Reshaping a nanobody against a bacterial DUF523 protein

The target is a bacterial DUF523 domain-containing protein: MKKFLLSTCLAGENVRYDGGNNKIENAAFQRLVDAGLAVTACPEVDAGLSAPRRPCEIKGEGGGCAVLEGRAEVYGDDGQHLTEPFVKGAHMTLAKARENGCAAALLKHRSPSCGSTLIYDGTFSGVKIIGKGVTAALLAANGIRLFSEETLEEFLKYMEE

The starting nanobody is: QVQLVESGGGLVQAGGTLKLSCAASGSISSLISMAWYRQAPGKQRELVASIFRGGSTDYADSVKGRFTISKDNAENTLYLRMNSLKPEDTAVYYCKANRFARGLYYEYWGQGTQVTVSS

Structure prediction before any mutation:
């Protein structure tokens, strides 16, 4: 039975920046969680950021990869510089995935930490661009296959292999 | 490619202090993080302390308050100051560096330095 990494808000924990959650309501998925296969992580809360907290976006071209390379930064909508906790959280999440043998991750879409395909553009205006969050980029660079709640059917099929 | 060389290990009495150094062959200012790990005989290698590019640190519970990780970007050197040493701190200490470049993740390890704490 293979374990997978799961964004904590998708498990129903109130770790979103606004204090809410994004619990997945799907019976097949819940059976995997009930079987003990999910390893939860919230990179931002795990690194010490609160819930609730100010919304954050990556500023600079290149998304999470650029943040990891030192070419882009993460800011809150109040101007607080948050790159360091995002990078720390990404490493904590990678370590957790490695410790538990996770080859796949089911991550919250569009998050500046966990977005697998789209992220916000850093203007706090709702504009989305192609890119990965900081944690998602680190996990992908380490061979962990990424899914989101928008690709849940593909994830469930992957788990059945 | 980054080469890492540890130094400063040795034999010390319990309660003593040591300072480990890890010299890097290249710039450390752009590395995502650097860390100290240790491995005692018959045990798995364990994380001791990490330092991230912006200066944030993290410590294993067993060393918190006794050990201090730091780095000097100008000298390309990572440090571990170890106070109030205990016999259970006896291990080979390894320096690790992590680099992310062009979508690739690199891990570099030193060869280790022995620390022995006598009771």
């Amino acid at each position: 039975m293979k374990k997978f990494l799961l964004s904590t808000c998708l498990a129903g924990e109130n770790v979103r920046y606004d204090g809410g959650n994004n619990k997945i309501e799907n019976a097949a998925f819940q059976r995997l969680v009930d079987a003990g296969l999910a390893v939860t992580a919230c990179p931002e809360v795990d690194a010490g950021l609160s819930a609730p907290r100010r919304p954050c976006e990556i500023k600079g071209e290149g998304g999470g990869c650029a943040v990891l390379e030192g070419r882009a930064e993460v800011y809150g909508d109040d101007g607080q510089h948050l790159t360091e906790p995002f990078v720390k959280g990404a490493h904590m999440t990678l370590a957790k995935a490695r410790e538990n043998g996770c080859a796949a991750a089911l991550l919250k879409h569009r998050s500046p930490s966990c977005g697998s395909t789209l992220i916000y553009d850093g203007t706090f205006s709702g504009v989305k661009i192609i890119g990965k969050g900081v944690t998602a980029a680190l996990l992908a660079a380490n061979g962990i296959r990424l899914f989101s709640e928008e690709t849940l059917e593909e994830f469930l099929k992957y788990m059945e292999e | 490619q980054v080469q890492l060389v540890e130094s400063g290990g040795g034999l010390v009495q319990a309660g003593g202090t040591l300072k480990l150094s890890c010299a890097a062959s290249g710039s450390i200012s752009s590395l995502i993080s650097m860390a100290w790990y240790r491995q005692a005989p018959g045990k798995q290698r364990e994380l001791v302390a990490s330092i991230f590019r912006g200066g944030s640190t993290d410590y294993a519970d067993s060393v918190k308050g006794r050990f201090t990780i730091s780095k000097d970007n100008a000298e390309n050197t990572l440090y571990l100051r170890m106070n109030s040493l205990k016999p259970e701190d006896t291990a080979v200490y390894y320096c690790k560096a992590n680099r992310f470049a062009r979508g690739l993740y690199y891990e570099y390890w030193g060869q280790g330095t022995q620390v022995t704490v006598s009771s």

The site is mostly helical. It includes the target's acidic E69 and E84, basic K88 and R98, H91, and nonpolar L68, V87, L138 and A141. Numbering runs sequentially along each chain, without an antibody scheme, and every swap is in the binder. All structures and binding outcomes here are computer predictions, not measurements.

Problem: Good or bad for predicted binding: S to Q at position 33 with G to L at position 54?

Solution: Good, and this becomes the current lead. In CDR1, S33 only grazes the target's H91, whereas the longer Q33 rests against it. In CDR2, L54 keeps glycine's backbone hydrogen bond to the target's E84 and adds side-chain packing. Binder D58 gains a salt bridge to the target's K88, though binder R53 loses its hydrogen bonds. Fuller packing may explain the gain.

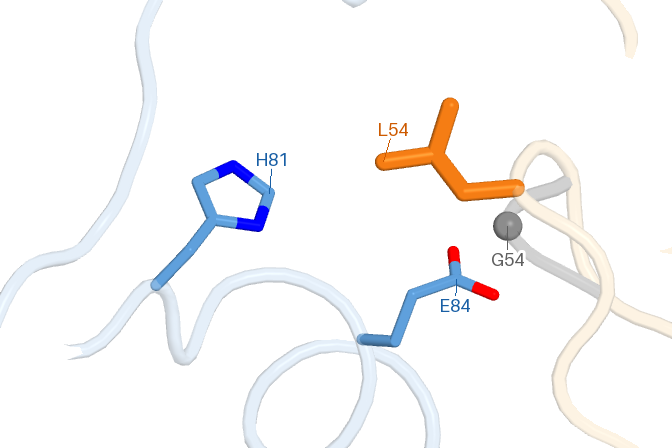
G to L at position 54 near target H81 and E84, with the old side chain gray, the new one orange and target residues blue. Throughout, dashed lines are the polar contacts of just the one model drawn; the discussion ignores those that don't recur across predictions.

Problem: Is the binder predicted to be worse than the current lead after F to M at position 52, D to N at position 58 and A to F at position 101?

Solution: Yes, far worse, with no reliable pose. Binder F52 lies against the target's V87, K88 and H91, and methionine lacks its flat ring. Asparagine cannot make D58's salt bridge, and position 101 gains bulk beside the target's E69. Any of these could matter.

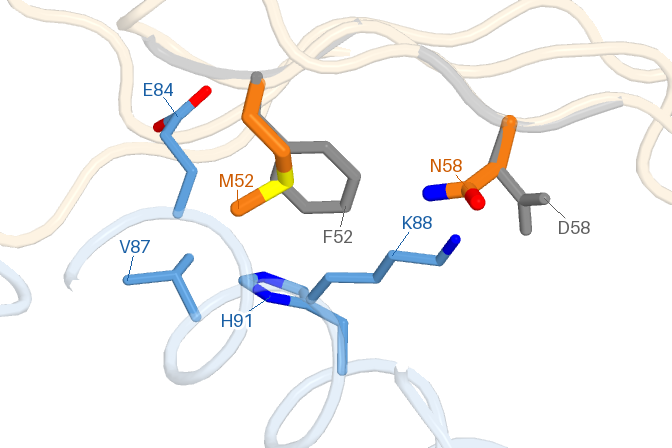
F to M at position 52 and D to N at position 58, overlaid on the lead's pose by target E84, V87, K88 and H91.

Problem: Would F to Y at position 100, R to Y at position 102 and E to Q at position 107 weaken or strengthen the modelled grip?

Solution: Weaken it greatly, leaving the placement uncertain. In CDR3, F100 sits among the target's C65, L68, E69, L138 and A141, a largely greasy patch where a hydroxyl may be unwelcome. Glutamine also removes the charge with which binder E107 pairs with the target's R98.

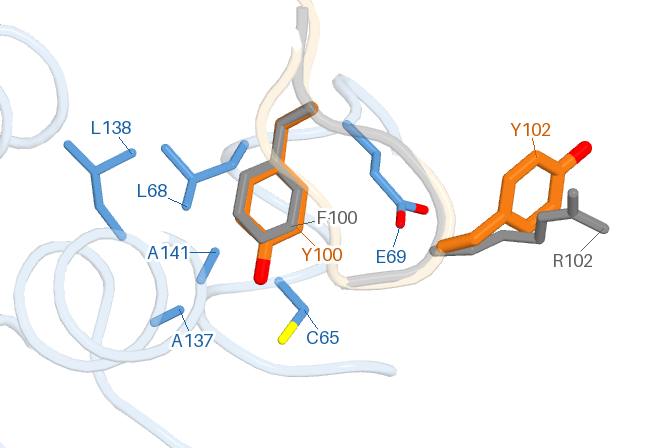
F to Y at position 100 and R to Y at position 102, with target L68, E69, L138 and A141.

Problem: Are L to F at position 31, I to V at position 32 and G to Y at position 55 enhancing, neutral or detrimental for predicted affinity?

Solution: Enhancing, and all three carry forward. Position 31 has no lasting target contact either way. The smaller V32 keeps the target's H91 but releases L68 and V87, while Y55 retains the backbone bond to the target's E84. Binder D58 loses its salt bridge, but binder R53, T57 and N98 gain hydrogen bonds to target L68, K88 and H91, respectively. The benefit may therefore be indirect.

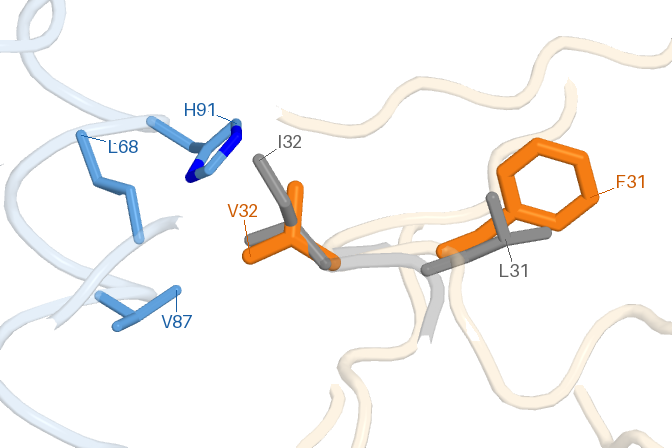
I to V at position 32 and L to F at position 31, with target L68, V87 and H91.

Problem: Should S to N at position 56, F to L at position 100 and R to Q at position 102 go into affinity maturation?

Solution: No; predicted binding falls sharply, and no dependable pose emerges. Binder S56 and R102 hydrogen-bond to the target's E84 and E69, respectively. Leucine keeps position 100 greasy but may fill its patch less well than a ring.

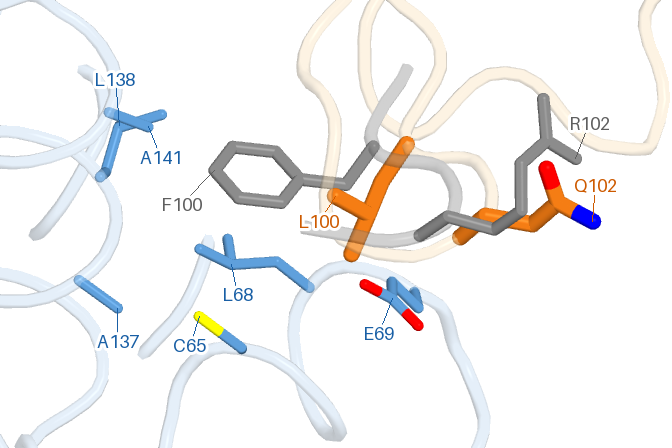
F to L at position 100 and R to Q at position 102, overlaid on the lead's pose by target L68, E69 and L138.

Problem: Good or bad for computed binding: Q to S at position 33, L to G at position 54 and L to G at position 104?

Solution: Very bad, with the docking unresolved. Two swaps undo the first round, removing side chains that touch the target's H91 and E84. Binder L104 has no stable contact, but glycine there might loosen CDR3.

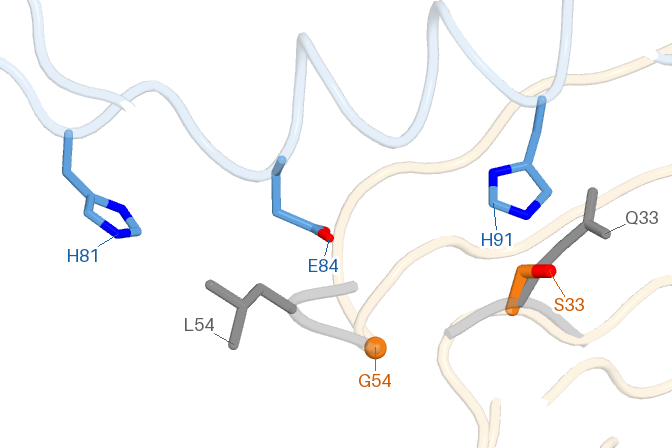
L to G at position 54 and Q to S at position 33, overlaid on the lead's pose by target H81, E84 and H91.

Problem: Is the binder expected to be worse after F to Y at position 52, L to K at position 54 and G to F at position 103?

Solution: Yes, much worse. Y52 keeps the same target neighbours. K54 keeps its backbone bond to the target's E84 but loses the packing, and forms no salt bridge there. F103 trades a backbone bond to the target's E69 for contact with C65. A new salt bridge from binder R53 to target E73 apparently cannot compensate.

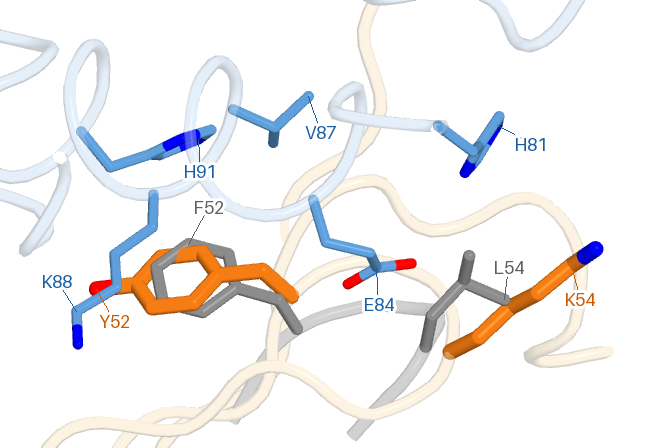
F to Y at position 52 and L to K at position 54, with target E84, V87, K88 and H91.

Problem: Do L to Q at position 54 and D to K at position 58 loosen or tighten the predicted grip?

Solution: They loosen it severely, and the model cannot settle on a pose. Binder D58 lies against the target's K88, so lysine would bring like charges together. Glutamine also replaces leucine's nonpolar contact with the target's E84 by a polar group.

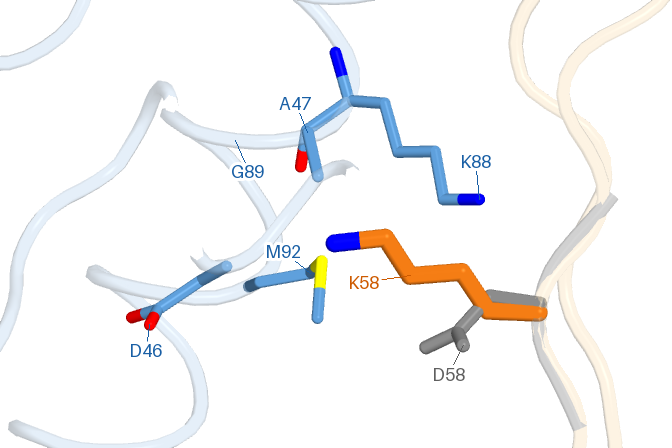
D to K at position 58, overlaid on the lead's pose by target D46, K88 and M92.

Problem: How would you classify V to I at position 32, L to E at position 54 and F to Y at position 100 for modelled affinity?

Solution: Strongly detrimental, with no trustworthy pose. I32 merely restores the starting residue beside the target's H91. Likelier causes are an acid next to the target's acidic E84 and, again, a hydroxyl at position 100.

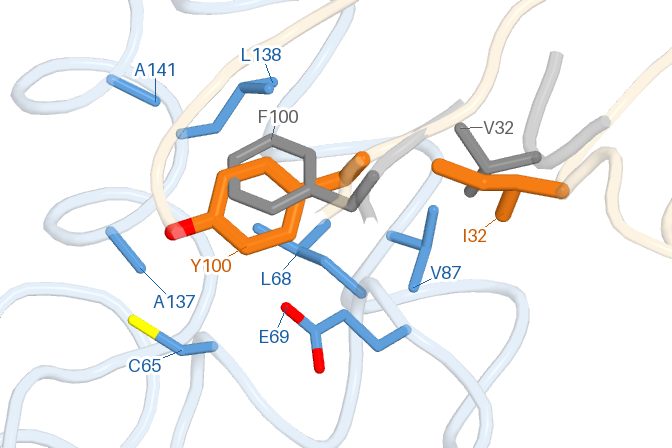
F to Y at position 100 and V to I at position 32, with target L68, E69, V87 and L138.

Problem: Should we adopt L to V at position 54, A to Y at position 101 and E to M at position 107?

Solution: No; expected binding drops steeply and the pose becomes doubtful. Valine has less reach toward the target's E84, tyrosine may crowd the target's E69, and methionine cannot form a salt bridge with the target's R98.

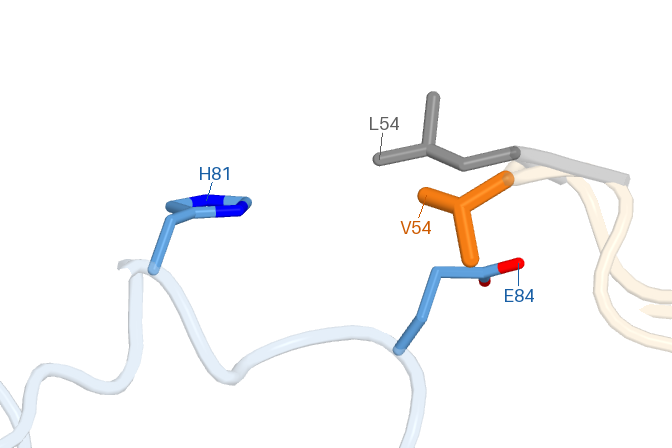
L to V at position 54, overlaid on the lead's pose by target H81 and E84.

Problem: Good or bad for predicted binding: F to Y at position 52 with S to N at position 56?

Solution: Bad. Y52 still meets the target's V87, K88 and H91, while N56 keeps both kinds of hydrogen bond to the target's E84 and adds packing. The contacts do not explain the decline.

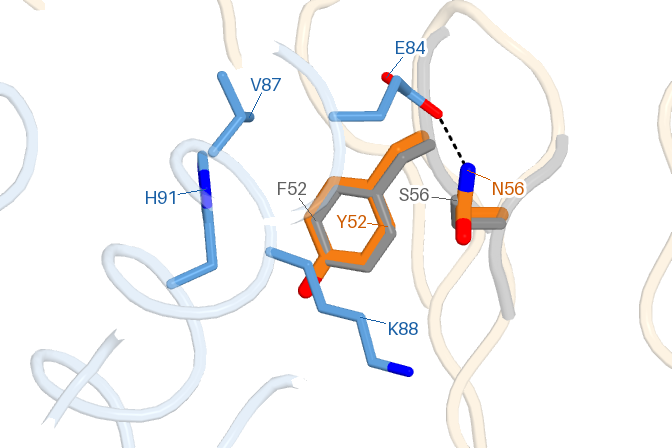
F to Y at position 52 and S to N at position 56, with target E84, V87, K88 and H91.

Problem: Is the modelled binder worse after Y to W at position 55, R to P at position 102 and Y to F at position 105?

Solution: Yes, by a wide margin, and its placement is unclear. Binder Y55 and R102 bond through their backbones to target E84 and E69. Proline lacks an amide hydrogen and constrains the loop, which could disrupt the latter bond. Position 105 also loses its hydroxyl while lying against the target's L138 and N142.

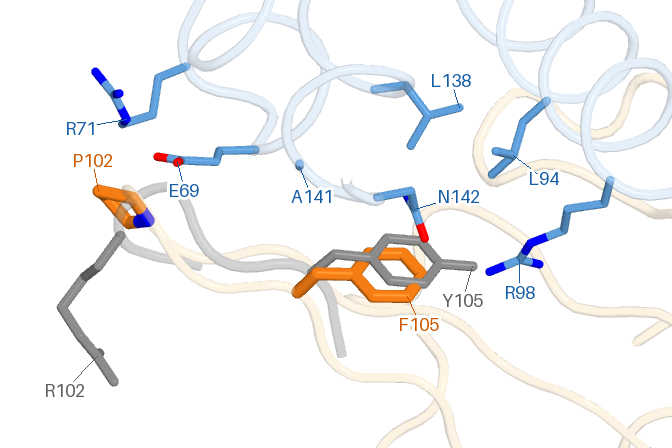
Y to F at position 105 and R to P at position 102, overlaid on the lead's pose by target E69, L138 and N142.

Problem: Would Y to R at position 55, S to L at position 56 and R to E at position 102 weaken or strengthen the computed grip?

Solution: Strengthen it, making this the current lead. All three positions keep their backbone bonds, even with E102 beside the target's acidic E69. L56 exchanges serine's side-chain hydrogen bond for packing across the target's E84, P85 and K88, a plausible source of the gain. Binder D58 recovers its salt bridge and binder Y105 bonds to the target's H91, while binder T57, N98 and G103 lose hydrogen bonds.

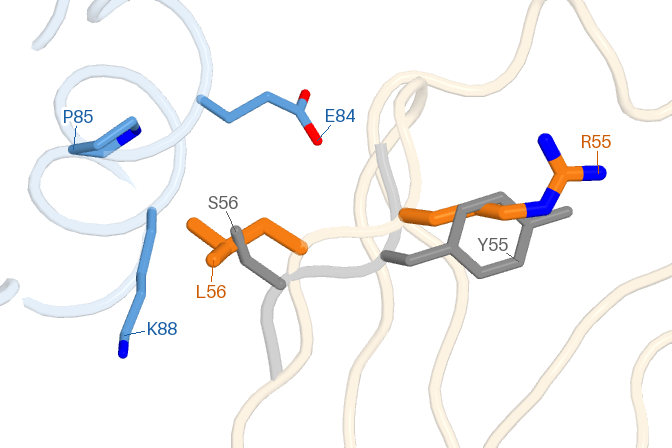
S to L at position 56 and Y to R at position 55, with target E84, P85 and K88.

Problem: Enhancing, neutral or detrimental for predicted affinity: F to S at position 52, F to M at position 100 and Y to L at position 105?

Solution: Highly detrimental, with no convincing pose. Three contacting rings disappear together, including Y105, which now touches the target's H91, L94, L138 and N142. The replacements probably cannot cover the same surface.

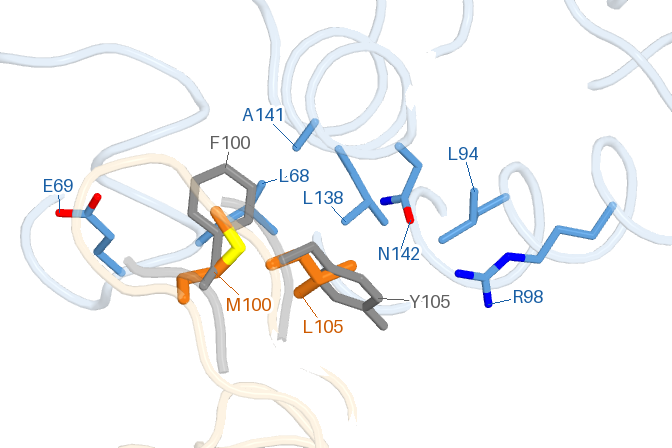
F to M at position 100 and Y to L at position 105, overlaid on the lead's pose by target L68, L94, L138 and N142.

Problem: Should Q to S at position 33, F to Y at position 100 and E to P at position 107 be carried forward?

Solution: No; modelled binding is far poorer and the docking uncertain. Serine has less reach toward the target's H91, tyrosine adds polarity to the greasy patch, and proline forfeits the salt bridge to the target's R98. Their separate costs are unknown.

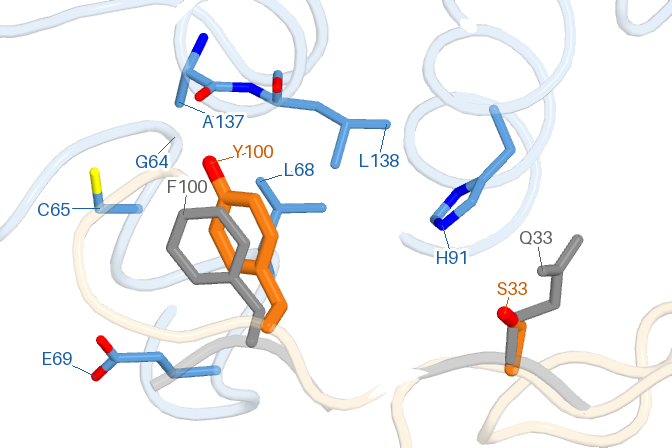
F to Y at position 100 and Q to S at position 33, overlaid on the lead's pose by target L68, H91 and L138.

Problem: Good or bad for expected binding: L to F at position 54 with T to H at position 57?

Solution: Very bad. F54 keeps its contacts with the target's E84 and reaches T83, while H57, like threonine, only brushes the target's K88. Binder L56 slips off the target's P85, suggesting that added bulk shifts CDR2, though this hardly explains so large a drop.

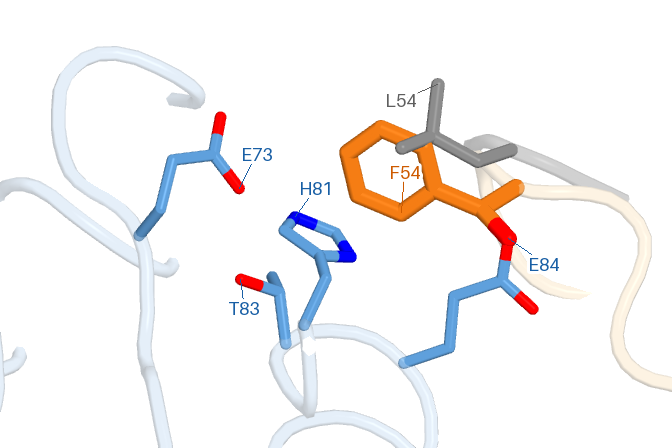
L to F at position 54, with target E73, H81, T83 and E84.

Problem: Is the binder predicted to be worse after R to S at position 53, F to V at position 100 and A to S at position 101?

Solution: Yes, far worse, without a credible pose. Binder R53 bonds to the backbone of the target's L68, which serine may not reach, and valine probably underfills the space around position 100. Position 101 has little contact to lose.

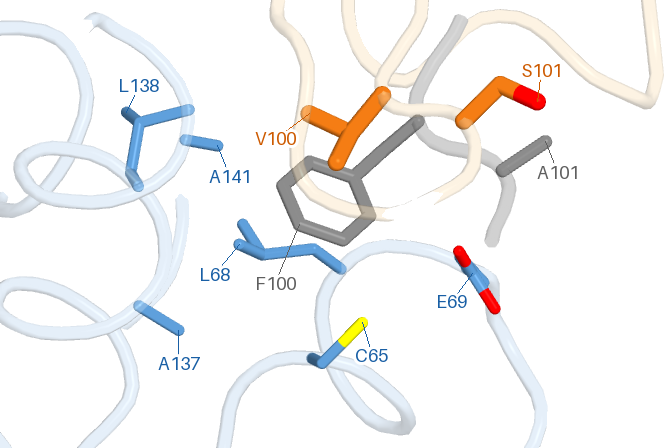
F to V at position 100 and A to S at position 101, with target L68, E69, L138 and A141.

Problem: Do F to Y at position 52, L to F at position 54 and T to I at position 57 weaken or strengthen the predicted grip?

Solution: They weaken it greatly. Y52 and F54 keep their predecessors' contacts, and I57 makes no lasting one. Binder N98 and G103 regain hydrogen bonds, but binder V32 leaves target L68, L56 leaves target P85, and Y105 loses its bond to target H91. Larger side chains may be disturbing the fit nearby.

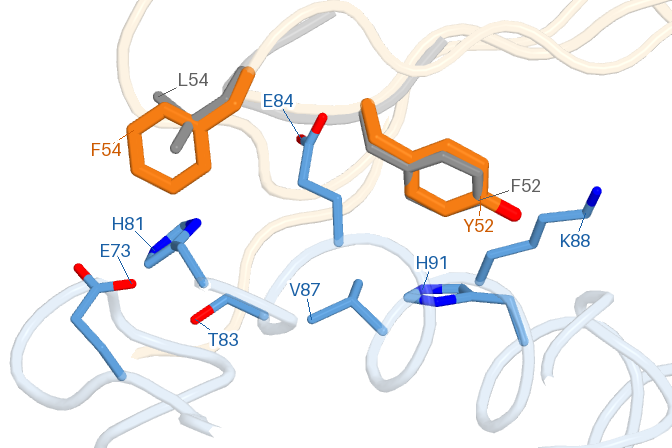
F to Y at position 52 and L to F at position 54, with target E84, V87, K88 and H91.

The best design combines the swaps of rounds 1, 4 and 13. It has a confidently modelled interface and is predicted to bind far better than the start: QVQLVESGGGLVQAGGTLKLSCAASGSISSFVQMAWYRQAPGKQRELVASIFRLRLTDYADSVKGRFTISKDNAENTLYLRMNSLKPEDTAVYYCKANRFAEGLYYEYWGQGTQVTVSS

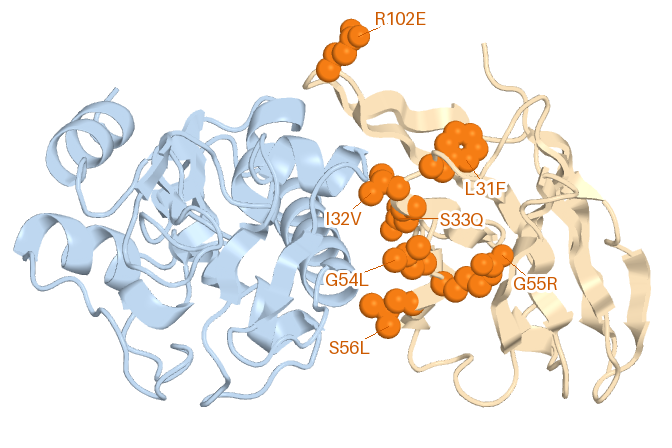
The final complex, with the target pale blue, the binder pale orange and side chains that differ from the start as orange spheres.

What does this target want? Swaps always come in groups, so each preference is an inference. The predictions favor phenylalanine at binder position 100, against target L68, L138 and A141, and at position 52, against target V87, K88 and H91. Every variant replacing either fares worse, even with tyrosine. They favor backbone bonds from binder positions 54 to 56 to the target's E84, with leucines at 54 and 56 for packing. Binder V32, Q33 and Y105 surround the target's H91, R53 bonds to the backbone of target L68, and acidic D58 and E107 pair with target K88 and R98.

Binder positions 55 and 102 bond through the backbone and accept some very different side chains. The predictions argue against losing the interface rings or either acid, against replacing L54 with anything tried here, and against bulk at position 101 or proline at 102.